Client: Which surface of dephospho-CoA kinase from Bacteroidota does this nanobody cover?
The target is MILKIGLTGGIGSGKSTVAKVFETLGIPVYYADDVAKRIMNENELLRTKITEHFGEESYTDEQLNRAHIAAQVFNNKTKLDLLNSLVHPVTIADAEDWMHRQTTSYAVKEAALIFEANAHKQLDYVIGVTAPFDLRLKRVMDRDKISPEQVQAKRSRSTFQL
The starting binder is QVQLQESGGGLVQAGGSLRLSCAASGSTFSIGIMGWYRQAPGKEREQVAGIDRDGITAYADSVKGRFTISRDNDTVYLQMNSLKPEDTAVYYCAASVINSIRSWGRYDYWGQGTQVTVSS

The predicted pose of the binder on its target:
Amino acid sequence: MILKIGLTGGIGSGKSTVAKVFETLGIPVYYADDVAKRIMNENELLRTKITEHFGEESYTDEQLNRAHIAAQVFNNKTKLDLLNSLVHPVTIADAEDWMHRQTTSYAVKEAALIFEANAHKQLDYVIGVTAPFDLRLKRVMDRDKISPEQVQAKRSRSTFQL
Amino acid sequence: QVQLQESGGGLVQAGGSLRLSCAASGSTFSIGIMGWYRQAPGKEREQVAGIDRDGITAYADSVKGRFTISRDNDTVYLQMNSLKPEDTAVYYCAASVINSIRSWGRYDYWGQGTQVTVSS
Repeated sequence: MILKIGLTGGIGSGKSTVAKVFETLGIPVYYADDVAKRIMNENELLRTKITEHFGEESYTDEQLNRAHIAAQVFNNKTKLDLLNSLVHPVTIADAEDWMHRQTTSYAVKEAALIFEANAHKQLDYVIGVTAPFDLRLKRVMDRDKISPEQVQAKRSRSTFQL
Repeated sequence: QVQLQESGGGLVQAGGSLRLSCAASGSTFSIGIMGWYRQAPGKEREQVAGIDRDGITAYADSVKGRFTISRDNDTVYLQMNSLKPEDTAVYYCAASVINSIRSWGRYDYWGQGTQVTVSS
């Protein structure tokens, strides 16, 4: 059974450097935010659902009309949650299928929003990368008997902290 | 250790203008979404404007047409025109490490706040 490692952190936090280290070691990395952007533009069913809920102006020239969507979700938790409820299942399923195709002992899912919509429940460990802020590691246990070691933790202690 | 520093607050008569600015420092990398919140006494904090790294903006209905958000790299501005007494609040700069409209309103860093007071 492949170990599923989450890697999270903001733009410029060192997250991409950590991801590169895994890739250099031969560990496959799934770049979830990039995949989500691609899927929102390319997945036909998702485009249909987004258009149904956000209007015919949701896409121009086959690209997501980001200004149109932003205006609808701004200060509108219901619409924001709706958007994420449409996108998250597709990206979660894509990531799960991708993980099942990997033959290494572990693989890495890199995402800024790793805890959205319980996406962390598909993962065994989560590594948090922050530049000079708290580093965090959350053990993800989804009805599993596994007691995984912390991969990265900052605090009064650390495991794989940066 | 991103630190946000607001400036430009103060006292202004109704109908006047103020320009707030907020610089992010302590970072060697780009900030994603930036925004402005305000909190009036006894009220909940509300987001009045937001801007992503690609220049996509959004505004609360109460400030549309009067407030303009803009940014230059990791410095964000709020031009406030036609100010009303109802705009009196502490204004907070906020920033996220994430540049995604699916996380709009989720901010990792907050400024200390600058007081804006609009007199009748």

Consultant: Mostly a helical face running from target Arg66 past Phe74 to His88, plus loops around Ser13 and Leu113. Numbering is sequential along each chain, not by an antibody scheme. All structures and outcomes here are computed, and none is confirmed by experiment.

Client: The starting binder is the baseline. Explain what Ile56Ser, Val97Asn and Ile101Val do together. Ile56 rests on target Arg66 and Ala67, Val97 grazes Gly10 and Ile11, and Ile101 meets Ile69.

Consultant: They impair predicted binding. Asn97 settles on Gly10 and Val101 adds Leu64 and Arg66, but Ser56 keeps only Ala67. Losing hydrophobic bulk at 56 may outweigh the gains.

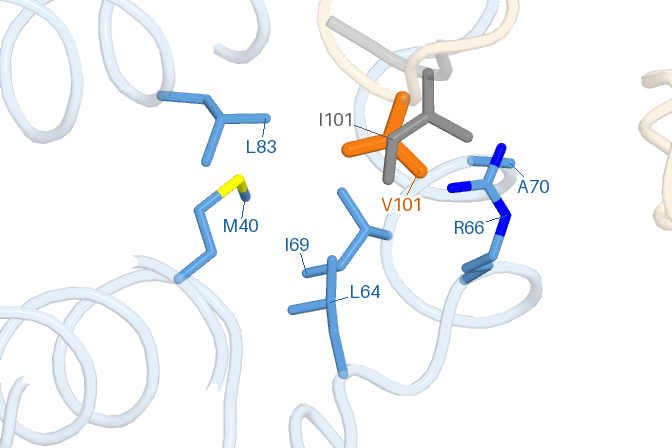
Ile101Val near target Leu64, Arg66 and Ile69, with the old side chain gray, the new one orange and target residues blue. Only one of the repeated predictions is pictured each time, with dashes for its possible hydrogen bonds; some don't hold up in repeat predictions, and the text doesn't count them.

Client: How does binding shift with Gly50Pro, Ala58Leu and Arg102Asp? Gly50 skims target Phe74 and Ala58 sits against it. Arg102 lies on Met40, Leu83 and Val87 and hydrogen-bonds to Asn84 and His88.

Consultant: Sharply downward in the prediction, with no reliable placement of the binder. A short acid probably suits that largely nonpolar patch poorly, and proline could distort CDR2.

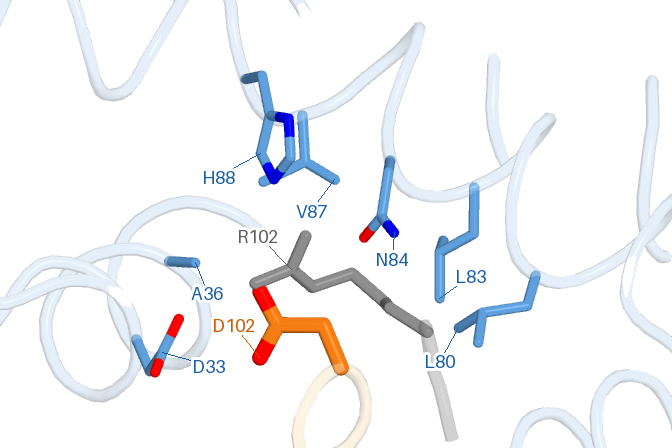
Arg102Asp near target Leu83, Asn84, Val87 and His88.

Client: Estimate the effect of Ile56Trp, Ile101Lys and Arg106His. The isoleucines contact the target's Arg66 helix, and Arg106 forms a salt bridge with Glu116.

Consultant: They likely impair binding severely, and the predicted docking becomes uncertain. Lysine may be repelled by Arg66, while mostly uncharged histidine is a poor partner for Glu116.

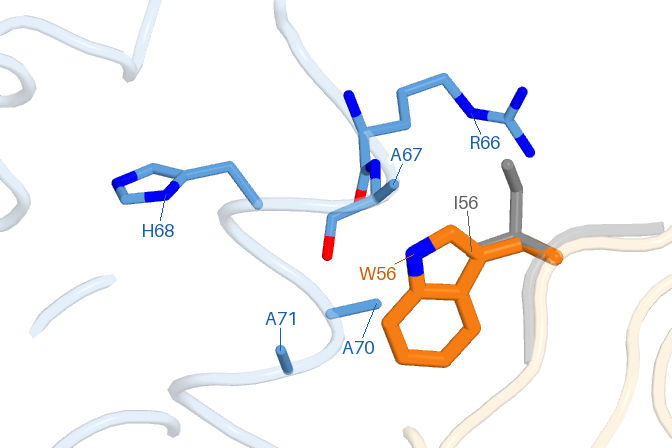
Ile56Trp laid onto the baseline pose, near target Arg66 and Ala67.

Client: Keep or cut Ile101Gly with Arg106Tyr? The old side chains touch target Ile69 and Glu116, respectively.

Consultant: Cut; predicted binding is far worse, with no dependable pose. Removing both a hydrophobic contact and a charge pair may leave CDR3 poorly anchored.

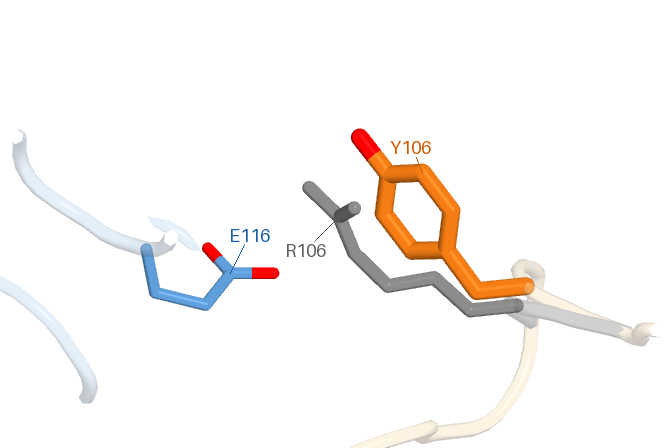
Arg106Tyr laid onto the baseline pose, near target Glu116.

Client: Are Gly50Asn, Ala58Trp and Ile98Val neutral? Gly50 and Ala58 face target Phe74, and Ile98 leans on Ala112 and Leu113.

Consultant: No, they are predicted to be highly detrimental, and no convincing complex emerges. Enlarging both residues beside Phe74 could overcrowd it.

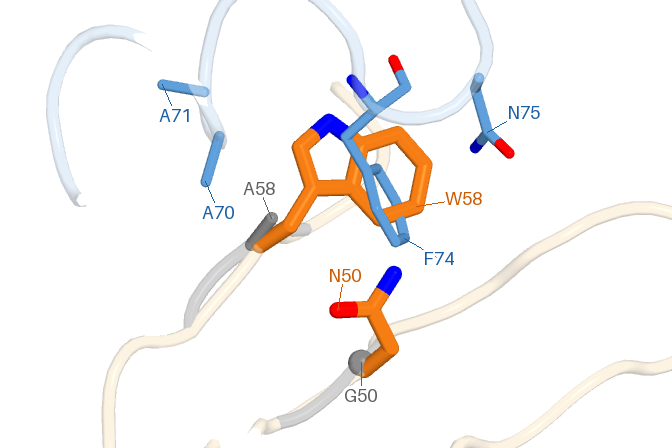
Ala58Trp and Gly50Asn laid onto the baseline pose, near target Ala70, Ala71 and Phe74.

Client: What do Gly32Ser, Asn99Ile and Tyr109Phe do? Gly32 brushes target Ile11, Asn99 brushes Ile11 and Lys37, and Tyr109 has no lasting contact.

Consultant: They greatly impair modelled binding, leaving the pose unresolved. Such faint contacts don't explain the loss.

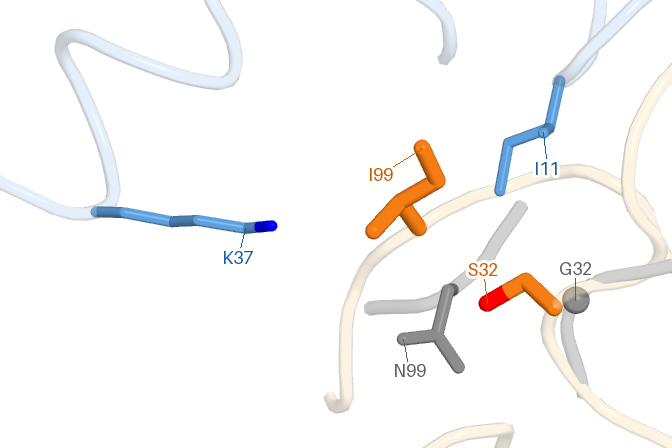
Asn99Ile and Gly32Ser laid onto the baseline pose, near target Ile11 and Lys37.

Client: Does binding shift with Val97Pro and Tyr109Trp? Val97 only grazes target Gly10 and Ile11, and Tyr109 is essentially free.

Consultant: It hardly shifts in the prediction, so the baseline stays. Pro97 skims Lys15 and Trp109 skims Ser13, apparently trading one marginal arrangement for another.

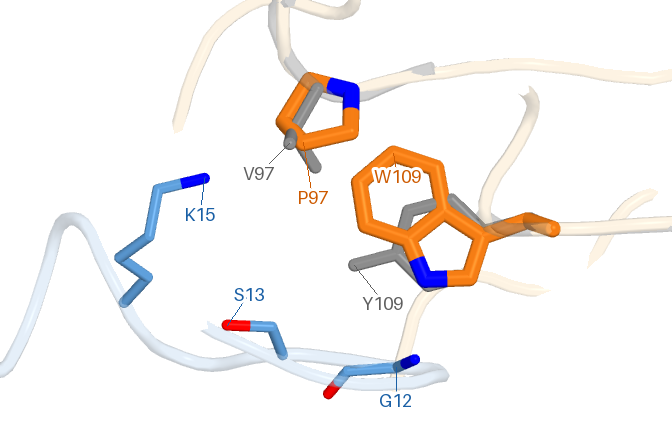
Tyr109Trp and Val97Pro near target Ser13 and Lys15, with the old binder laid onto the new pose.

Client: What is your estimate for Asp54Trp, Ile98Leu and Tyr109Phe? Asp54 forms a salt bridge with target Arg66, Ile98 touches Ala112 and Leu113, and Tyr109 makes no steady contact.

Consultant: They likely impair binding. Trp54 lies against Arg66 without the charge pairing, a plausible cost. Leu98 keeps only Leu113, Phe109 stays clear, and binder Arg102 exchanges a hydrogen bond to Asn84 for packing.

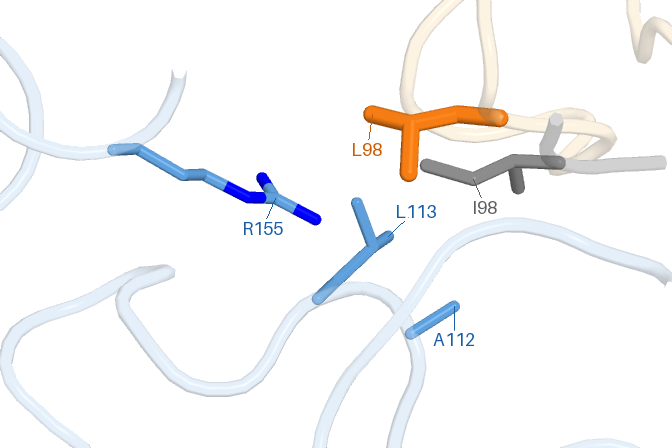
Ile98Leu near target Ala112 and Leu113.

Client: Give me a call on Asp52Tyr, Ile56Ser and Ala58Pro. Asp52 also pairs with target Arg66, Ile56 covers Arg66 and Ala67, and Ala58 meets Phe74.

Consultant: Cut; computed binding worsens greatly, and the binder finds no clear position. Arg66 probably loses both an acid partner and its hydrophobic cover, and proline may strain the strand.

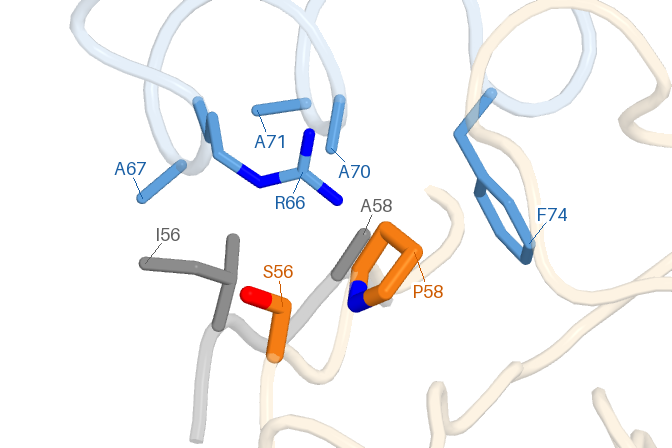
Ala58Pro and Ile56Ser near target Arg66, Ala67 and Phe74.

Client: Is the combination of Ala58Leu, Tyr59Phe and Arg106Pro neutral? Ala58 touches target Phe74, Tyr59 barely reaches it, and Arg106 pairs with Glu116.

Consultant: No, it is very detrimental in the prediction, which gives no trustworthy pose. Proline removes the charge and may bend CDR3, though no substitution can be singled out.

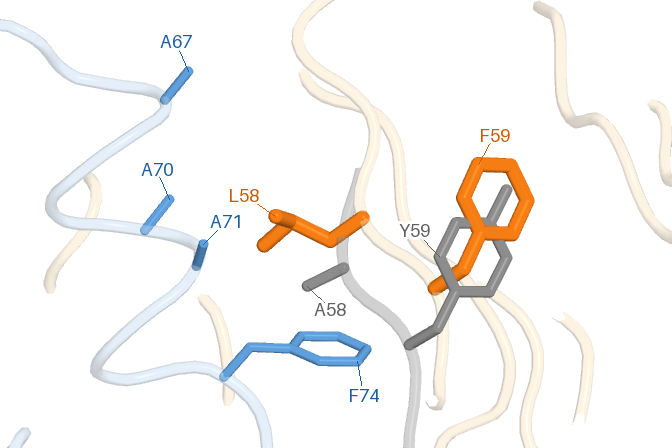
Ala58Leu and Tyr59Phe near target Ala70, Ala71 and Phe74.

Client: Explain what Ile31Phe, Ile101Val and Arg102Met do. Ile31 has no stable contact, Ile101 meets target Ile69, and Arg102 spans Met40, Leu83 and Val87, hydrogen-bonding to Asn84 and His88.

Consultant: They enhance predicted binding and become the baseline. Phe31 brushes Ile11, and Val101 nestles among Met40, Leu64, Arg66 and Ile69. Met102 lies on Leu83, Val87 and His88, keeping the backbone hydrogen bond to Asn84. Binder Trp104 gains Val73, while Gln47 loses a hydrogen bond to Asn75. Methionine plausibly offers arginine's reach without burying a charge, but the credit is shared.

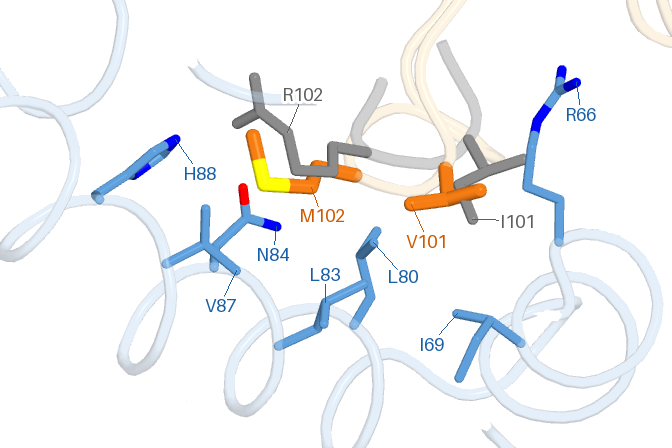
Arg102Met and Ile101Val near target Ile69, Leu83, Val87 and His88.

Client: Which way does binding shift with Asp52Gly, Tyr59Phe and Arg106Gly? Asp52 pairs with target Arg66, Tyr59 skims Phe74, and Arg106 now rests on Leu80 while pairing with Glu116.

Consultant: Steeply downward, as modelled. Phe59 still skims Phe74, but neither glycine holds the target, and binder Val101 trades Met40 and Leu64 for Ala70. The lost salt bridges are the likeliest cause.

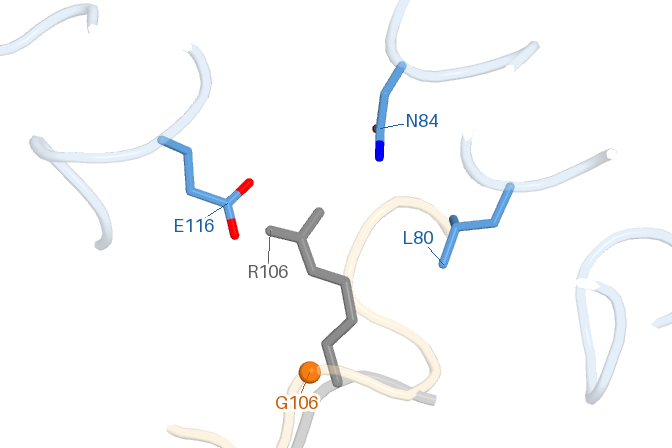
Arg106Gly near target Leu80 and Glu116.

Client: Estimate Ile98Thr with Asp108His. Ile98 sits on target Ala112 and Leu113, and Asp108 has no regular partner.

Consultant: They likely improve binding, and both enter the baseline. Thr98 keeps only Leu113, which His108 now touches too. A ring probably suits that leucine better than an acid does, and removing negative charge near target Glu116 may help.

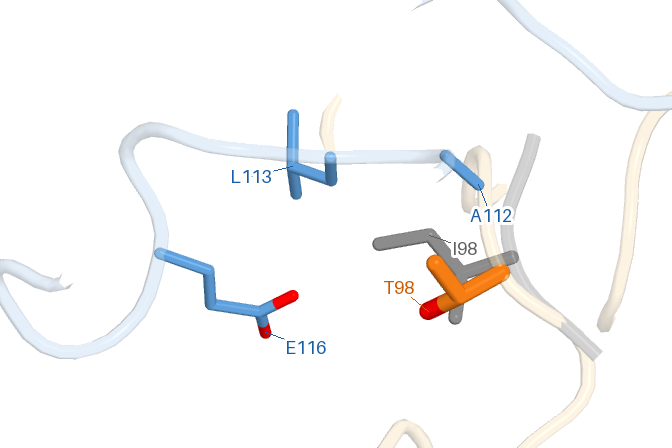
Ile98Thr near target Ala112, Leu113 and Glu116.

Client: Keep or cut Thr28Tyr, Phe29Asn and Ala58Leu? Thr28 grazes target Gly12, Ser13 and Thr130, Phe29 now rests on Gly10, and Ala58 touches Phe74.

Consultant: Keep; predicted binding improves, making this the baseline. The pose shifts, with Tyr28 and Asn29 off the target and Leu58 spanning Ala70, Ala71 and Phe74. Binder Gln47 regains its hydrogen bond to Asn75 and the Asn99 backbone bonds to Arg66, while Ser30 loses a backbone bond to Ile11 and Arg53 leaves Ile11. Leucine seems to fill the space over the small alanines, so its earlier setbacks may reflect the accompanying substitutions.

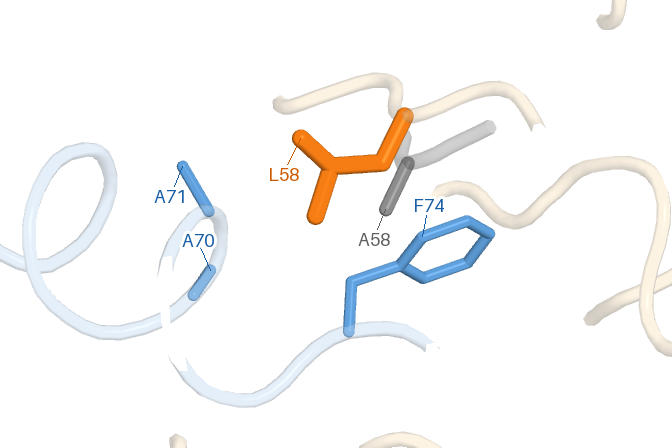
Ala58Leu near target Ala70, Ala71 and Phe74.

Client: Are Tyr59Asp, Val101Asp and Tyr109Asp neutral? Tyr59 skims target Phe74, and Val101 contacts Leu64, Arg66 and Ile69. Tyr109 now lies on Ile11 and hydrogen-bonds to its backbone.

Consultant: No, they are strongly detrimental to predicted binding. Asp59 still skims Phe74, Asp109 lets go, and Asp101 gains a salt bridge to Arg66 but abandons Leu64 and Ile69. Binder Trp104 loses Phe74, and Gln47 a hydrogen bond to Asn75. The new charge pair apparently cannot repay the lost packing.

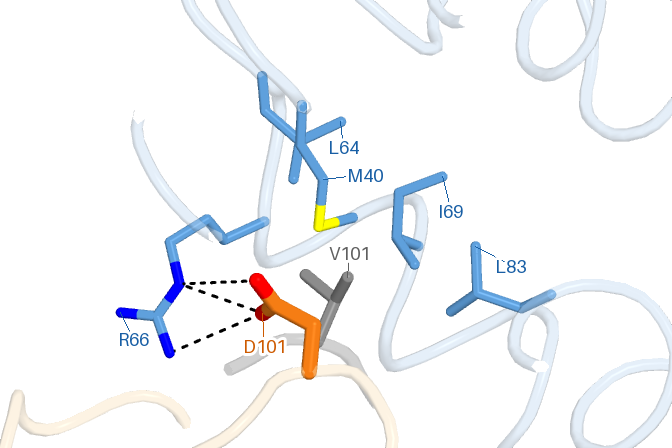
Val101Asp near target Leu64, Arg66 and Ile69.

Client: What do Asp54Tyr, Ser100Asp and Arg106Asn do? Asp54 pairs with target Arg66, Ser100 barely reaches it, and Arg106 lies on Leu80.

Consultant: They impair modelled binding. Tyr54 merely leans on Arg66, Asp100 hardly touches it, and Asn106 only brushes Leu80 and Asn84. Binder Val101 gains Leu83 and Met102 gains Met40, but Gln47 loses a hydrogen bond to Asn75. The missing salt bridge and shorter reach at 106 probably matter more.

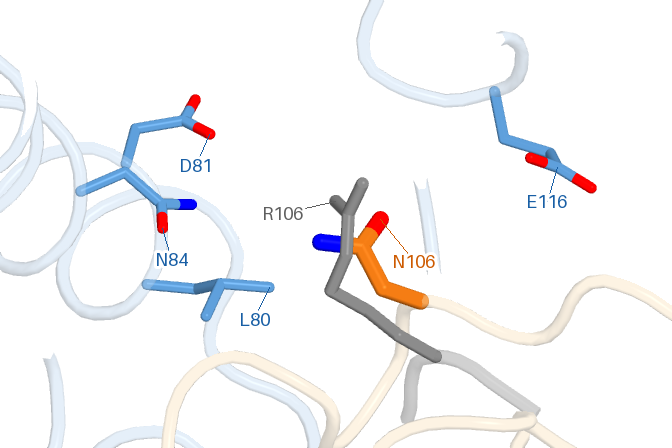
Arg106Asn near target Leu80 and Asn84.

Client: How does binding shift with Leu58Ala, Val101Ile and Met102Leu? Leu58 covers target Ala70, Ala71 and Phe74; Val101 meets Leu64, Arg66 and Ile69; Met102 touches Leu83, Asn84, Val87 and His88.

Consultant: Downward, by prediction. Ala58 retains only Phe74, Ile101 moves to Met40, Ile69 and Ala70, and Leu102 loses His88, though its backbone bonds to Asn84. Binder Asn99 loses its bond to Arg66, and Arg106 swaps Leu80 for Glu116. Shape seems to matter even among hydrophobic side chains.

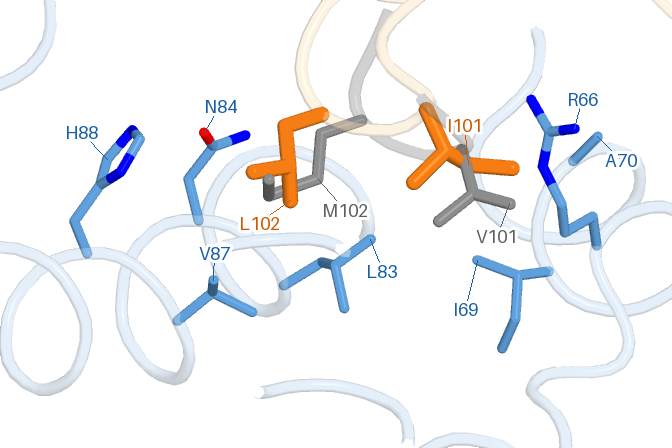
Val101Ile and Met102Leu near target Ile69, Leu83, Val87 and His88.

Client: Which design is best overall?

Consultant: The baseline carrying Thr28Tyr, Phe29Asn, Ile31Phe, Ala58Leu, Ile98Thr, Ile101Val, Arg102Met and Asp108His. Its modelled interface is confident, and its predicted binding is far better than the starting binder's.
Its sequence is QVQLQESGGGLVQAGGSLRLSCAASGSYNSFGIMGWYRQAPGKEREQVAGIDRDGITLYADSVKGRFTISRDNDTVYLQMNSLKPEDTAVYYCAASVTNSVMSWGRYHYWGQGTQVTVSS

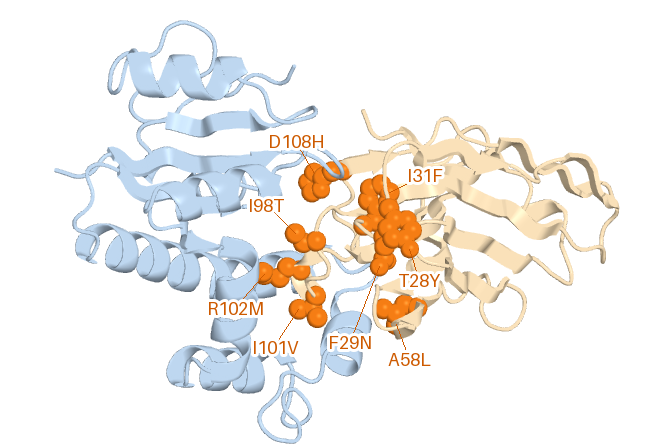
The final complex, with the target pale blue, the binder pale orange and side chains that differ from the start as orange spheres.

Client: What does this target want from a binder?

Consultant: The predictions favor acids at binder 52 and 54 around target Arg66, with isoleucine at 56 covering it. They favor fitted hydrophobic side chains along the helices: Leu58 and Trp104 over Ala70 and Phe74, compact Val101 at Leu64 and Ile69, and flexible Met102 at Leu83, Val87 and His88. At the edges, binder Gln47 hydrogen-bonds to Asn75, long Arg106 reaches Leu80, and rings supply packing, His108 on Leu113 and Phe31 and Tyr109 on Ile11.

They disfavor charge at 101, an acid at 102, replacing Gly50 or Arg106, and giving up the acids at 52 and 54. Since every trial combines substitutions, each single-position preference remains an inference.